# Side-chain choices for a minibinder against citrate lyase acyl carrier protein

This site on bacterial citrate lyase acyl carrier protein poses a mixed chemical problem: exposed hydrophobic side chains lie among acidic and basic ones. A binder has to cover the greasy surface without stripping water from polar groups and leaving them unpaired. Here a helical minibinder of 69 residues takes on that task. All structures and binding outcomes below are computed predictions, not measurements.

Target sequence: MKTAQAGTLESMDCVVSLTEGTAGSGMTVTLSGASAARFGKTMEKTVLETLRQMGAVDAVANVQDNGALDIVLAARVEAAWKRLTGGDRS

Starting binder: PPSPEAHRRADRAMPPLFKMIARAQASPSVPKARELAEMIRSILREAQSPNKREFLEDVAAALERLFLN

The predicted pose of the binder on its target:
């Protein structure tokens, strides 16, 4: 089972962990931290949309948030995905 | 290795960066995204801690994906 992580728990940041999903599992998102209780639906949407844009099909995302803005969350999801897939194009 | 002075200059730049990220999120536009990406590139020309470099690089990549390309 392959897992990759991006980010920090510093103020206004988050840690995103992505794990390979089994074939056909779809995507699962688990959120915790400072903004999850109030903004969890928006955060989940950002995670799923970023993963779809990156071409993900089956994955498990865990987000530990410490006040990340949506752009920061999307950035950390993208970075974690690139690490999970070895997405080096050069 | 990066100099202490370069790290201090980069650290001072971080609070304005978060303000610009928040502004770009609140009212997204290509001009704001370009301005933010240019600020990030300026900061990256100086020495950064590994965590700050990674943060800046990740945000710049997301801006390019979402708004500039």
């Amino acid at each position: 089972m392959k897992t990759a992580q991006a980010g920090t728990l510093e103020s206004m940041d988050c840690v995103v962990s992505l794990t390979e999903g089994t074939a056909g599992s779809g995507m699962t998102v688990t959120l915790s931290g400072a903004s999850a209780a109030r903004f969890g639906k928006t955060m989940e949407k950002t995670v799923l949309e970023t993963l779809r844009q990156m071409g993900a099909v089956d994955a498990v995302a865990n987000v530990q948030d410490n006040g990340a803005l949506d752009i920061v969350l999307a950035a950390r999801v993208e970075a974690a995905w690139k690490r999970l897939t070895g997405g080096d194009r050069s | 290795p990066p100099s202490p002075e370069a790290h201090r200059r980069a650290d001072r730049a971080m609070p304005p960066l978060f303000k610009m990220i928040a502004r770009a999120q609140a009212s997204p536009s290509v001009p704001k995204a370009r301005e933010l990406a240019e600020m990030i590139r300026s900061i990256l020309r100086e020495a950064q801690s590994p965590n700050k470099r990674e943060f800046l690089e990740d945000v710049a990549a997301a801006l390019e994906r979402l708004f500039l390309n």

The binder faces the target with helices 1 and 3. Each candidate adds a mutation to the current lead, the best design so far, and is compared with it.

1. A22I enlarges Ala22 in binder helix 1, which only grazes target Leu69. The binder with A22I is predicted to underperform the current lead. Ile22 now rests against Leu69 and binder Leu63 reaches target Ile71, but binder Asp58 loses its packing against target Ala79. The extra bulk may shift how the helices sit, so Ala22 stays.

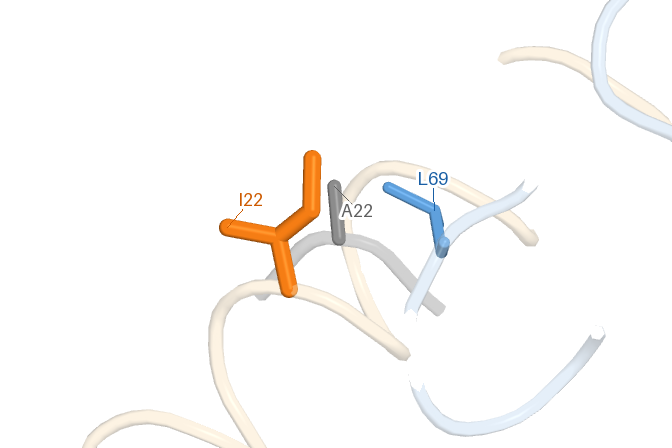
A22I beside target Leu69, with the old side chain in gray, the new one in orange and the target in blue. These views use one predicted model apiece and draw its polar contacts as dashes; the text follows the consensus of the predictions, so the two can differ.

2. Q25H replaces Gln25 in binder helix 1, which lies against target Leu69, Asp70 and Ile71 and hydrogen-bonds to the backbone of the latter two. In the prediction, Q25H renders the binder far less potent at binding the target. No reliable bound arrangement emerges. A rigid imidazole probably cannot place its polar atoms where the glutamine amide does.

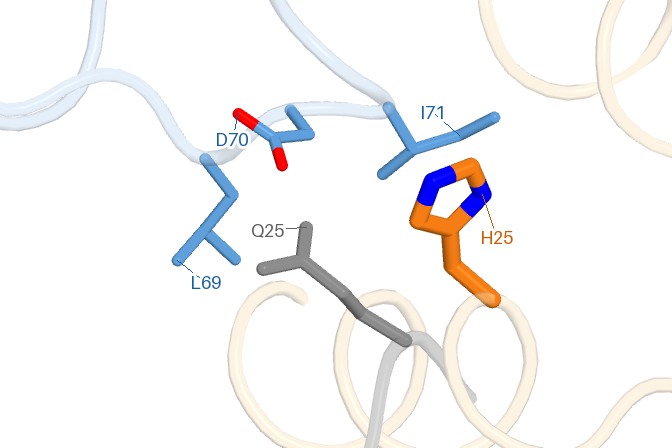
Q25H with target Leu69, Asp70 and Ile71.

3. S49D puts a negative charge at Ser49, a binder loop residue with no lasting target contact. Should S49D be adopted, the target is expected to be held more tightly. Asp49 has no steady partner either, so the contacts do not explain the gain. S49D enters the current lead.

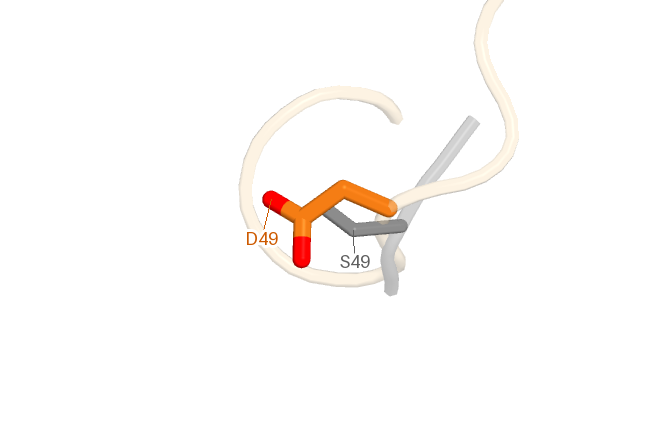
S49D, with no target residue near enough to be drawn.

4. E54Y changes Glu54 in binder helix 3, which forms a salt bridge with target Arg83. I'd call E54Y a heavy loser for predicted binding. The model cannot place this candidate with confidence. Tyrosine removes the charge that complements the arginine and adds a large ring, and either change could be responsible.

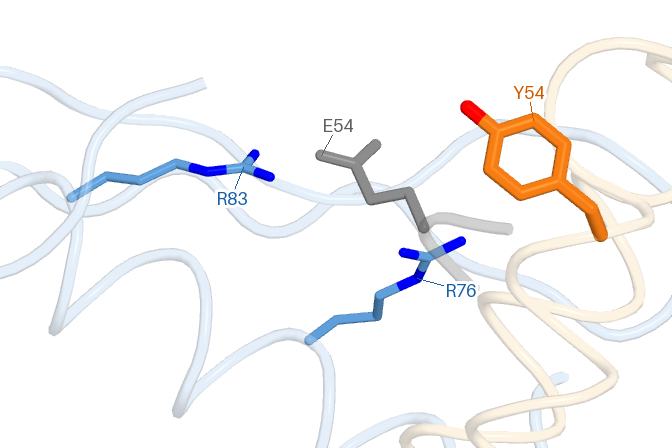
E54Y overlaid on the earlier design's pose, with target Arg76 and Arg83.

5. Q25A trims binder Gln25, which in the current lead touches target Asp70 and Ile71 and hydrogen-bonds to their backbone. With Q25A, predicted binding goes down sharply. There is no dependable complex to inspect, but a methyl side chain cannot make those hydrogen bonds and probably leaves a gap as well.

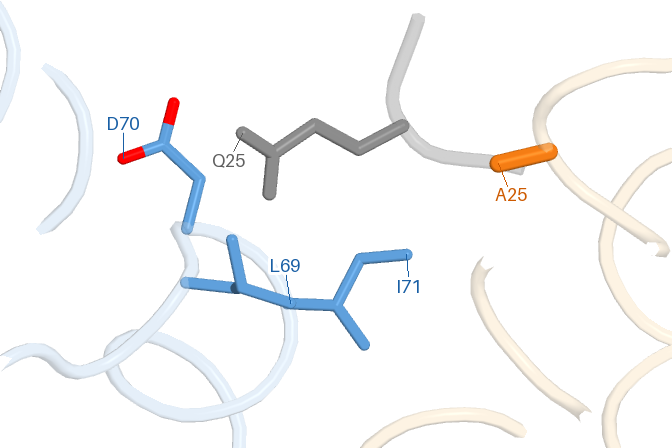
Q25A overlaid on the earlier design's pose, with target Leu69, Asp70 and Ile71.

6. F67M swaps Phe67, near the end of binder helix 3 and in faint contact with target Ile71, for a flexible chain. The binder with F67M falls short of the current lead in modelled binding. Met67 makes no consistent target contact, although binder Leu63 gains one with target Ile71. The ring may help support the binder's own fold, but the contacts leave the cause unclear.

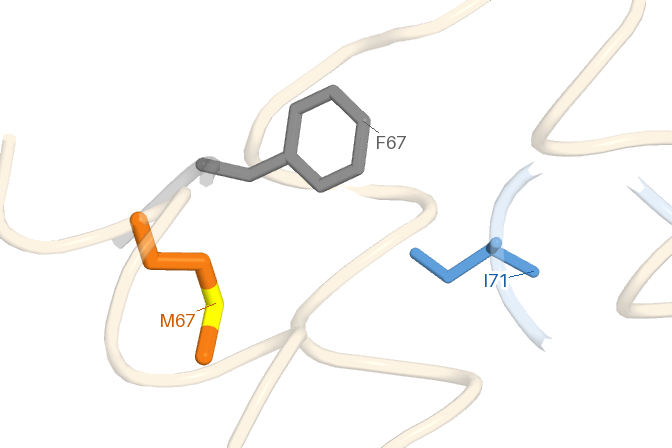
F67M with target Ile71.

7. Q25I offers a hydrophobic substitute for binder Gln25, whose amide bonds to the backbone of target Asp70 and Ile71. Q25I leaves the binder much less potent in the calculation. No convincing docked structure results. Isoleucine has bulk that alanine lacks, yet both fare badly, which suggests that nonpolar volume cannot stand in for the hydrogen bonds.

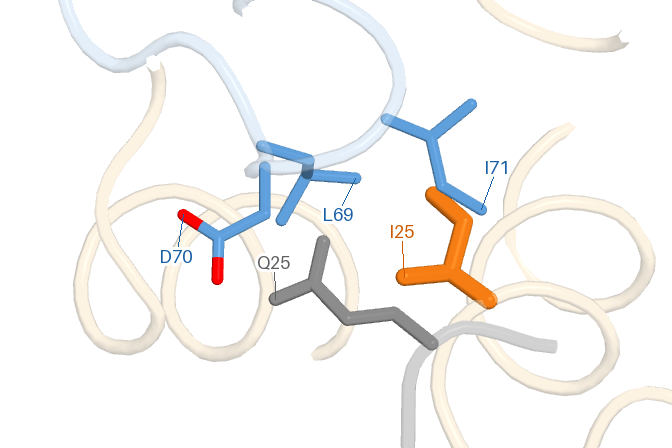
Q25I overlaid on the earlier design's pose, with target Leu69, Asp70 and Ile71.

8. F18I alters Phe18 in binder helix 1, whose ring leans on target Met12. Should F18I be adopted, the predicted hold on the target will be weaker. Ile18 still touches Met12, but the smaller, branched side chain probably covers it less well. Keeping a contact does not guarantee keeping its quality, and Phe18 remains.

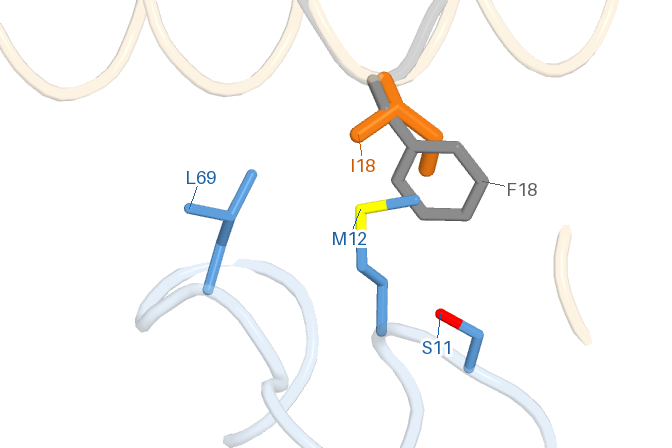
F18I with target Ser11, Met12 and Leu69.

9. A62L extends Ala62 in binder helix 3, whose methyl group meets target Ala75. I'd call A62L a predicted winner for binding the target. Leu62 retains Ala75 and also reaches target Ile71 and Ala74. The target's small alanines likely leave room that leucine can fill, burying more nonpolar surface with a residue well suited to a helix. A62L joins S49D in the current lead.

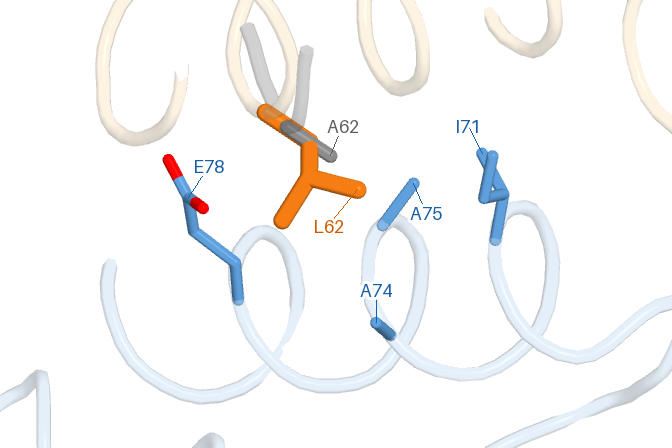
A62L with target Ile71, Ala74, Ala75 and Glu78.

10. L62I exchanges binder Leu62, seated against target Ile71, Ala74 and Ala75, for its isomer. What happens to computed binding is that it drops steeply. The candidate has no trustworthy bound pose. Since the two residues are the same size, shape is the likely cause: isoleucine branches next to the backbone, which restricts its orientation in a helix and puts its bulk elsewhere.

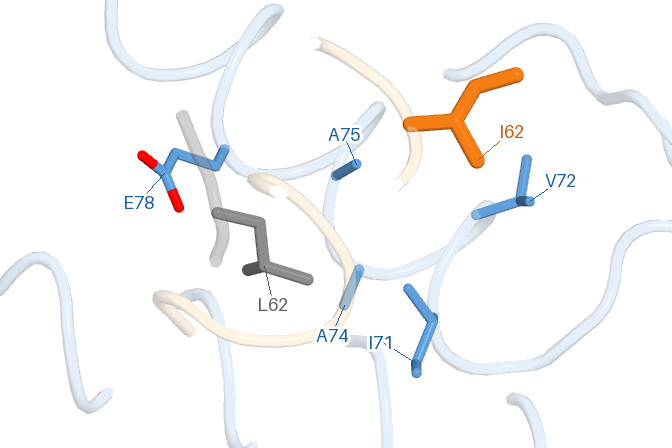
L62I overlaid on the earlier design's pose, with target Ile71, Val72, Ala74, Ala75 and Glu78.

11. D49S restores serine in the binder loop, where Asp49 now lies near the like charge of target Glu10. The binder with D49S is predicted to bind less well than the current lead. Ser49 has no stable target contact. Removing a repulsion would ordinarily help, so again the contacts offer no explanation. Aspartate may steady the loop leading into helix 3, and it is kept.

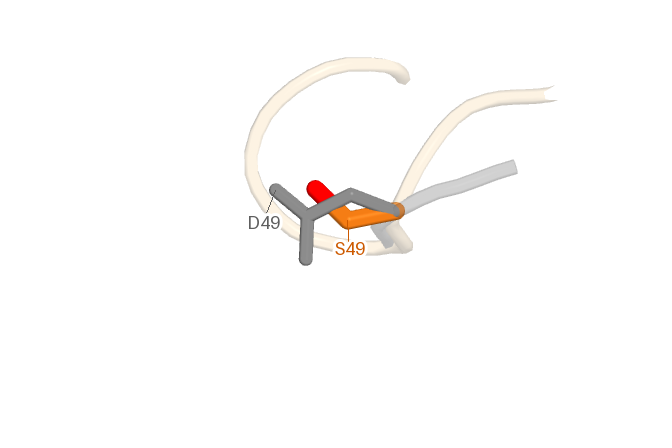
D49S, with no target residue close enough to be shown.

12. F55V shrinks Phe55 in binder helix 3, which spreads across target Asp13, Val72 and Arg76. F55V renders the binder far less potent, according to the model. Its position on the target becomes uncertain. Valine is hydrophobic too, but it is probably too short to span Val72 and the carbon portions of the two charged side chains.

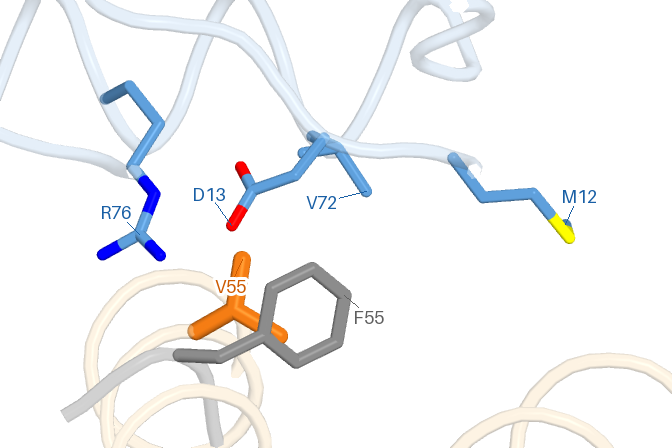
F55V with target Met12, Asp13, Val72 and Arg76.

13. I21M replaces Ile21 in binder helix 1, which nestles against target Leu69 and Ile71. Should I21M be adopted, the target is expected to be held about equally tightly. Met21 keeps Leu69 and trades Ile71 for target Val72, while binder Ala22 settles against Leu69. One hydrophobic arrangement seems to substitute for another, and the current lead retains Ile21.

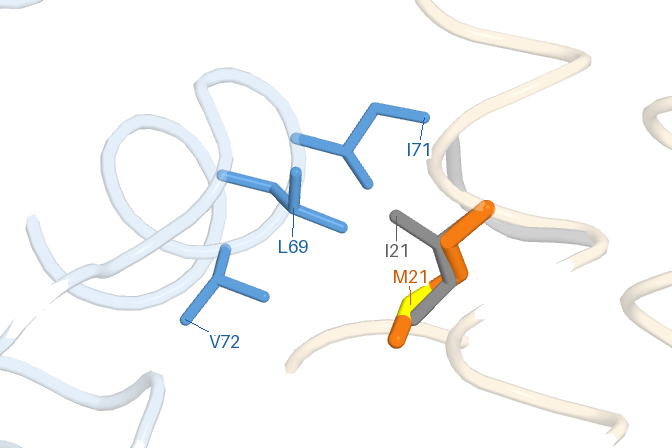
I21M with target Leu69, Ile71 and Val72.

14. Q25H returns, now in a binder carrying S49D/A62L, where Gln25 still contacts target Asp70 and Ile71 and bonds to their backbone. I'd call Q25H a loser for predicted binding. His25 rests on Asp70, but the backbone hydrogen bonds and the Ile71 contact are gone. The penalty is milder than in candidate 2, perhaps because the rest of the interface now holds the binder in place better.

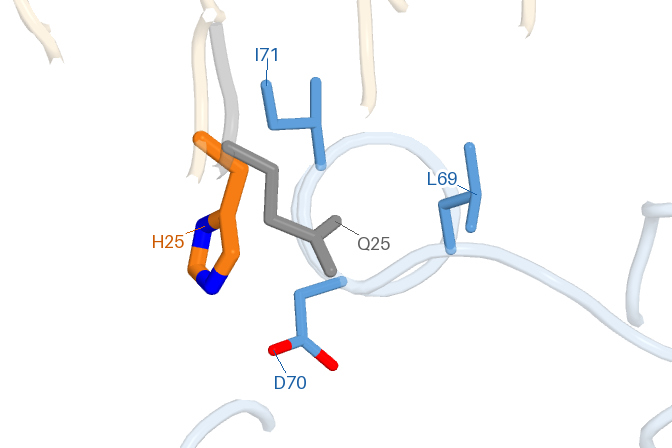
Q25H beside target Leu69, Asp70 and Ile71.

15. A24V adds bulk at Ala24 in binder helix 1, which only brushes target Ile71. With A24V, modelled binding goes up. Val24 makes full contact with Ile71, probably closing a small gap beside a target residue that binder Ile21, Gln25 and Leu62 already touch. A24V is carried into the current lead.

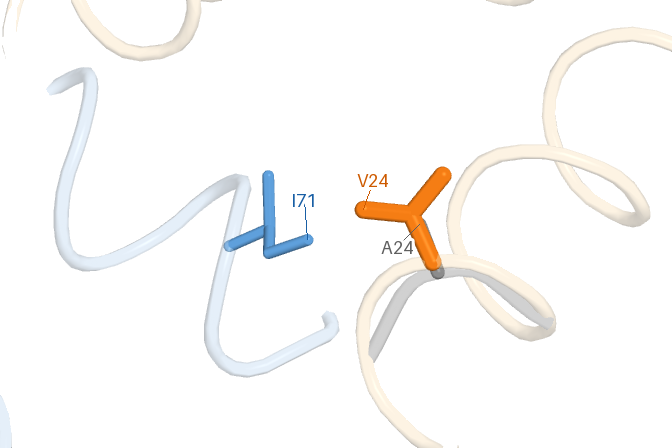
A24V with target Ile71.

16. A61L lengthens Ala61 in binder helix 3, which sits just within reach of target Glu78 and Lys82. The binder with A61L roughly matches the current lead in predicted affinity. Leu61 is no more engaged with either residue. These charged neighbours presumably offer little nonpolar surface to bury, and Ala61 stays.

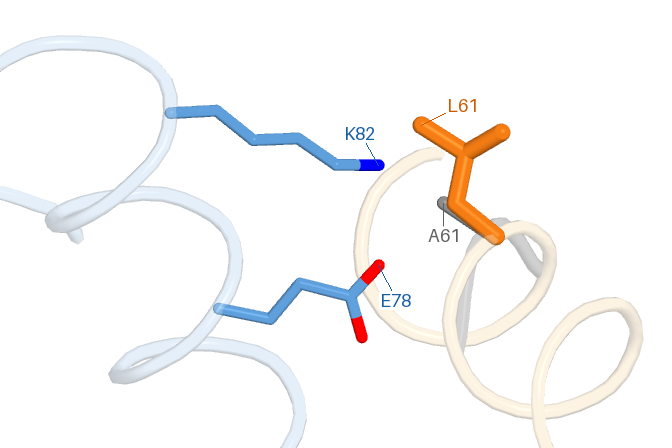
A61L with target Glu78 and Lys82.

17. F18R puts a long, charged side chain in place of binder Phe18, the ring against target Met12. In the prediction, F18R renders the binder neither appreciably more nor less potent. Arg18 lies along Met12 and hydrogen-bonds to its backbone, while binder Gln25 regains contact with target Leu69. These gains may offset the lost ring and the cost of partly shielding a charge from water. The current lead keeps Phe18.

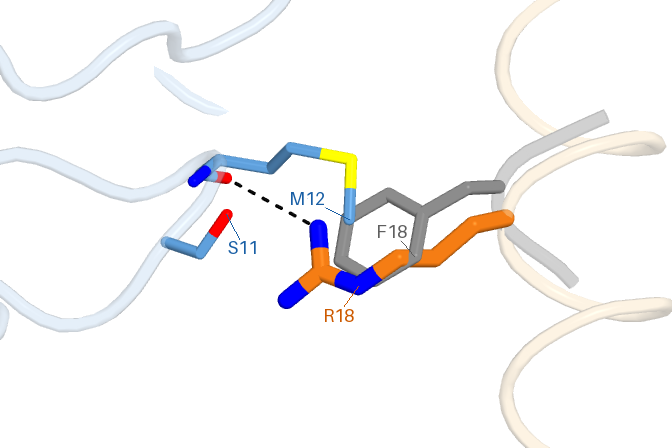
F18R with target Ser11 and Met12.

18. Q25K introduces a positive charge at binder Gln25, which lies against target Asp70 and Ile71 and hydrogen-bonds to their backbone. Should Q25K be adopted, the target is predicted to be held more weakly. Lys25 forms a salt bridge with Asp70 and touches Ile71, but loses the backbone bonds. The ion pair apparently cannot repay that loss, so Gln25 remains.

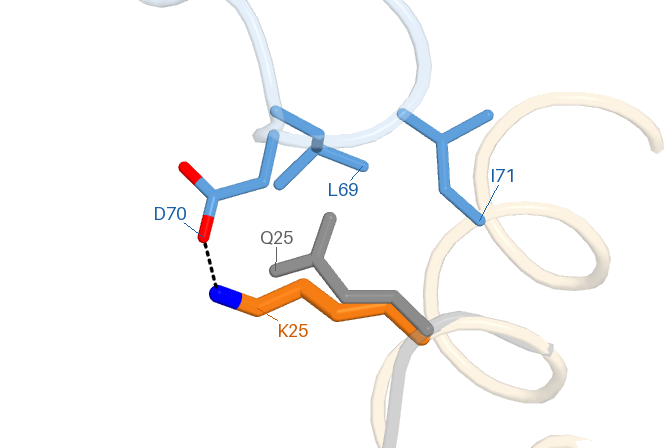
Q25K with target Leu69, Asp70 and Ile71.

The best design of the series carries A24V/S49D/A62L. It is predicted to bind far better than the starting binder, and its interface is modelled with confidence.

Final binder: PPSPEAHRRADRAMPPLFKMIARVQASPSVPKARELAEMIRSILREAQDPNKREFLEDVAALLERLFLN

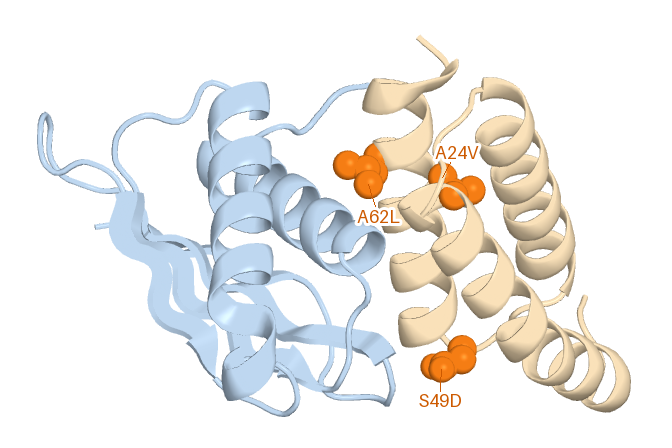
The final complex, with the target in pale blue, the binder in pale orange and the side chains that differ from the start as orange spheres.

The predictions favor a binder that surrounds target Ile71 with well-fitted nonpolar side chains while satisfying the nearby backbone. On binder helix 1, that means glutamine at position 25, valine at 24, and isoleucine or methionine at 21. At binder position 18, phenylalanine and arginine serve about equally against target Met12. On helix 3, the models favor leucine at 62, over target Ile71, Ala74 and Ala75, and the broad ring of phenylalanine at 55.

Around this core, the favored design pairs charges. Binder Glu54 meets target Arg76 and Arg83, binder Asp58 meets target Arg76, and binder Arg65 pairs with target Glu78 and hydrogen-bonds to target Gln53, although positions 58 and 65 are untested by mutation. Binder Asp49 and Phe67 are also preferred, for reasons the contacts do not reveal.

The predictions argue against histidine, alanine, isoleucine or lysine at binder position 25, tyrosine at 54, valine at 55, and isoleucine at 18, 22 or 62. They reward added hydrophobic bulk where its shape suits a nonpolar surface, and give it no advantage at position 61, beside the target's charged Glu78 and Lys82.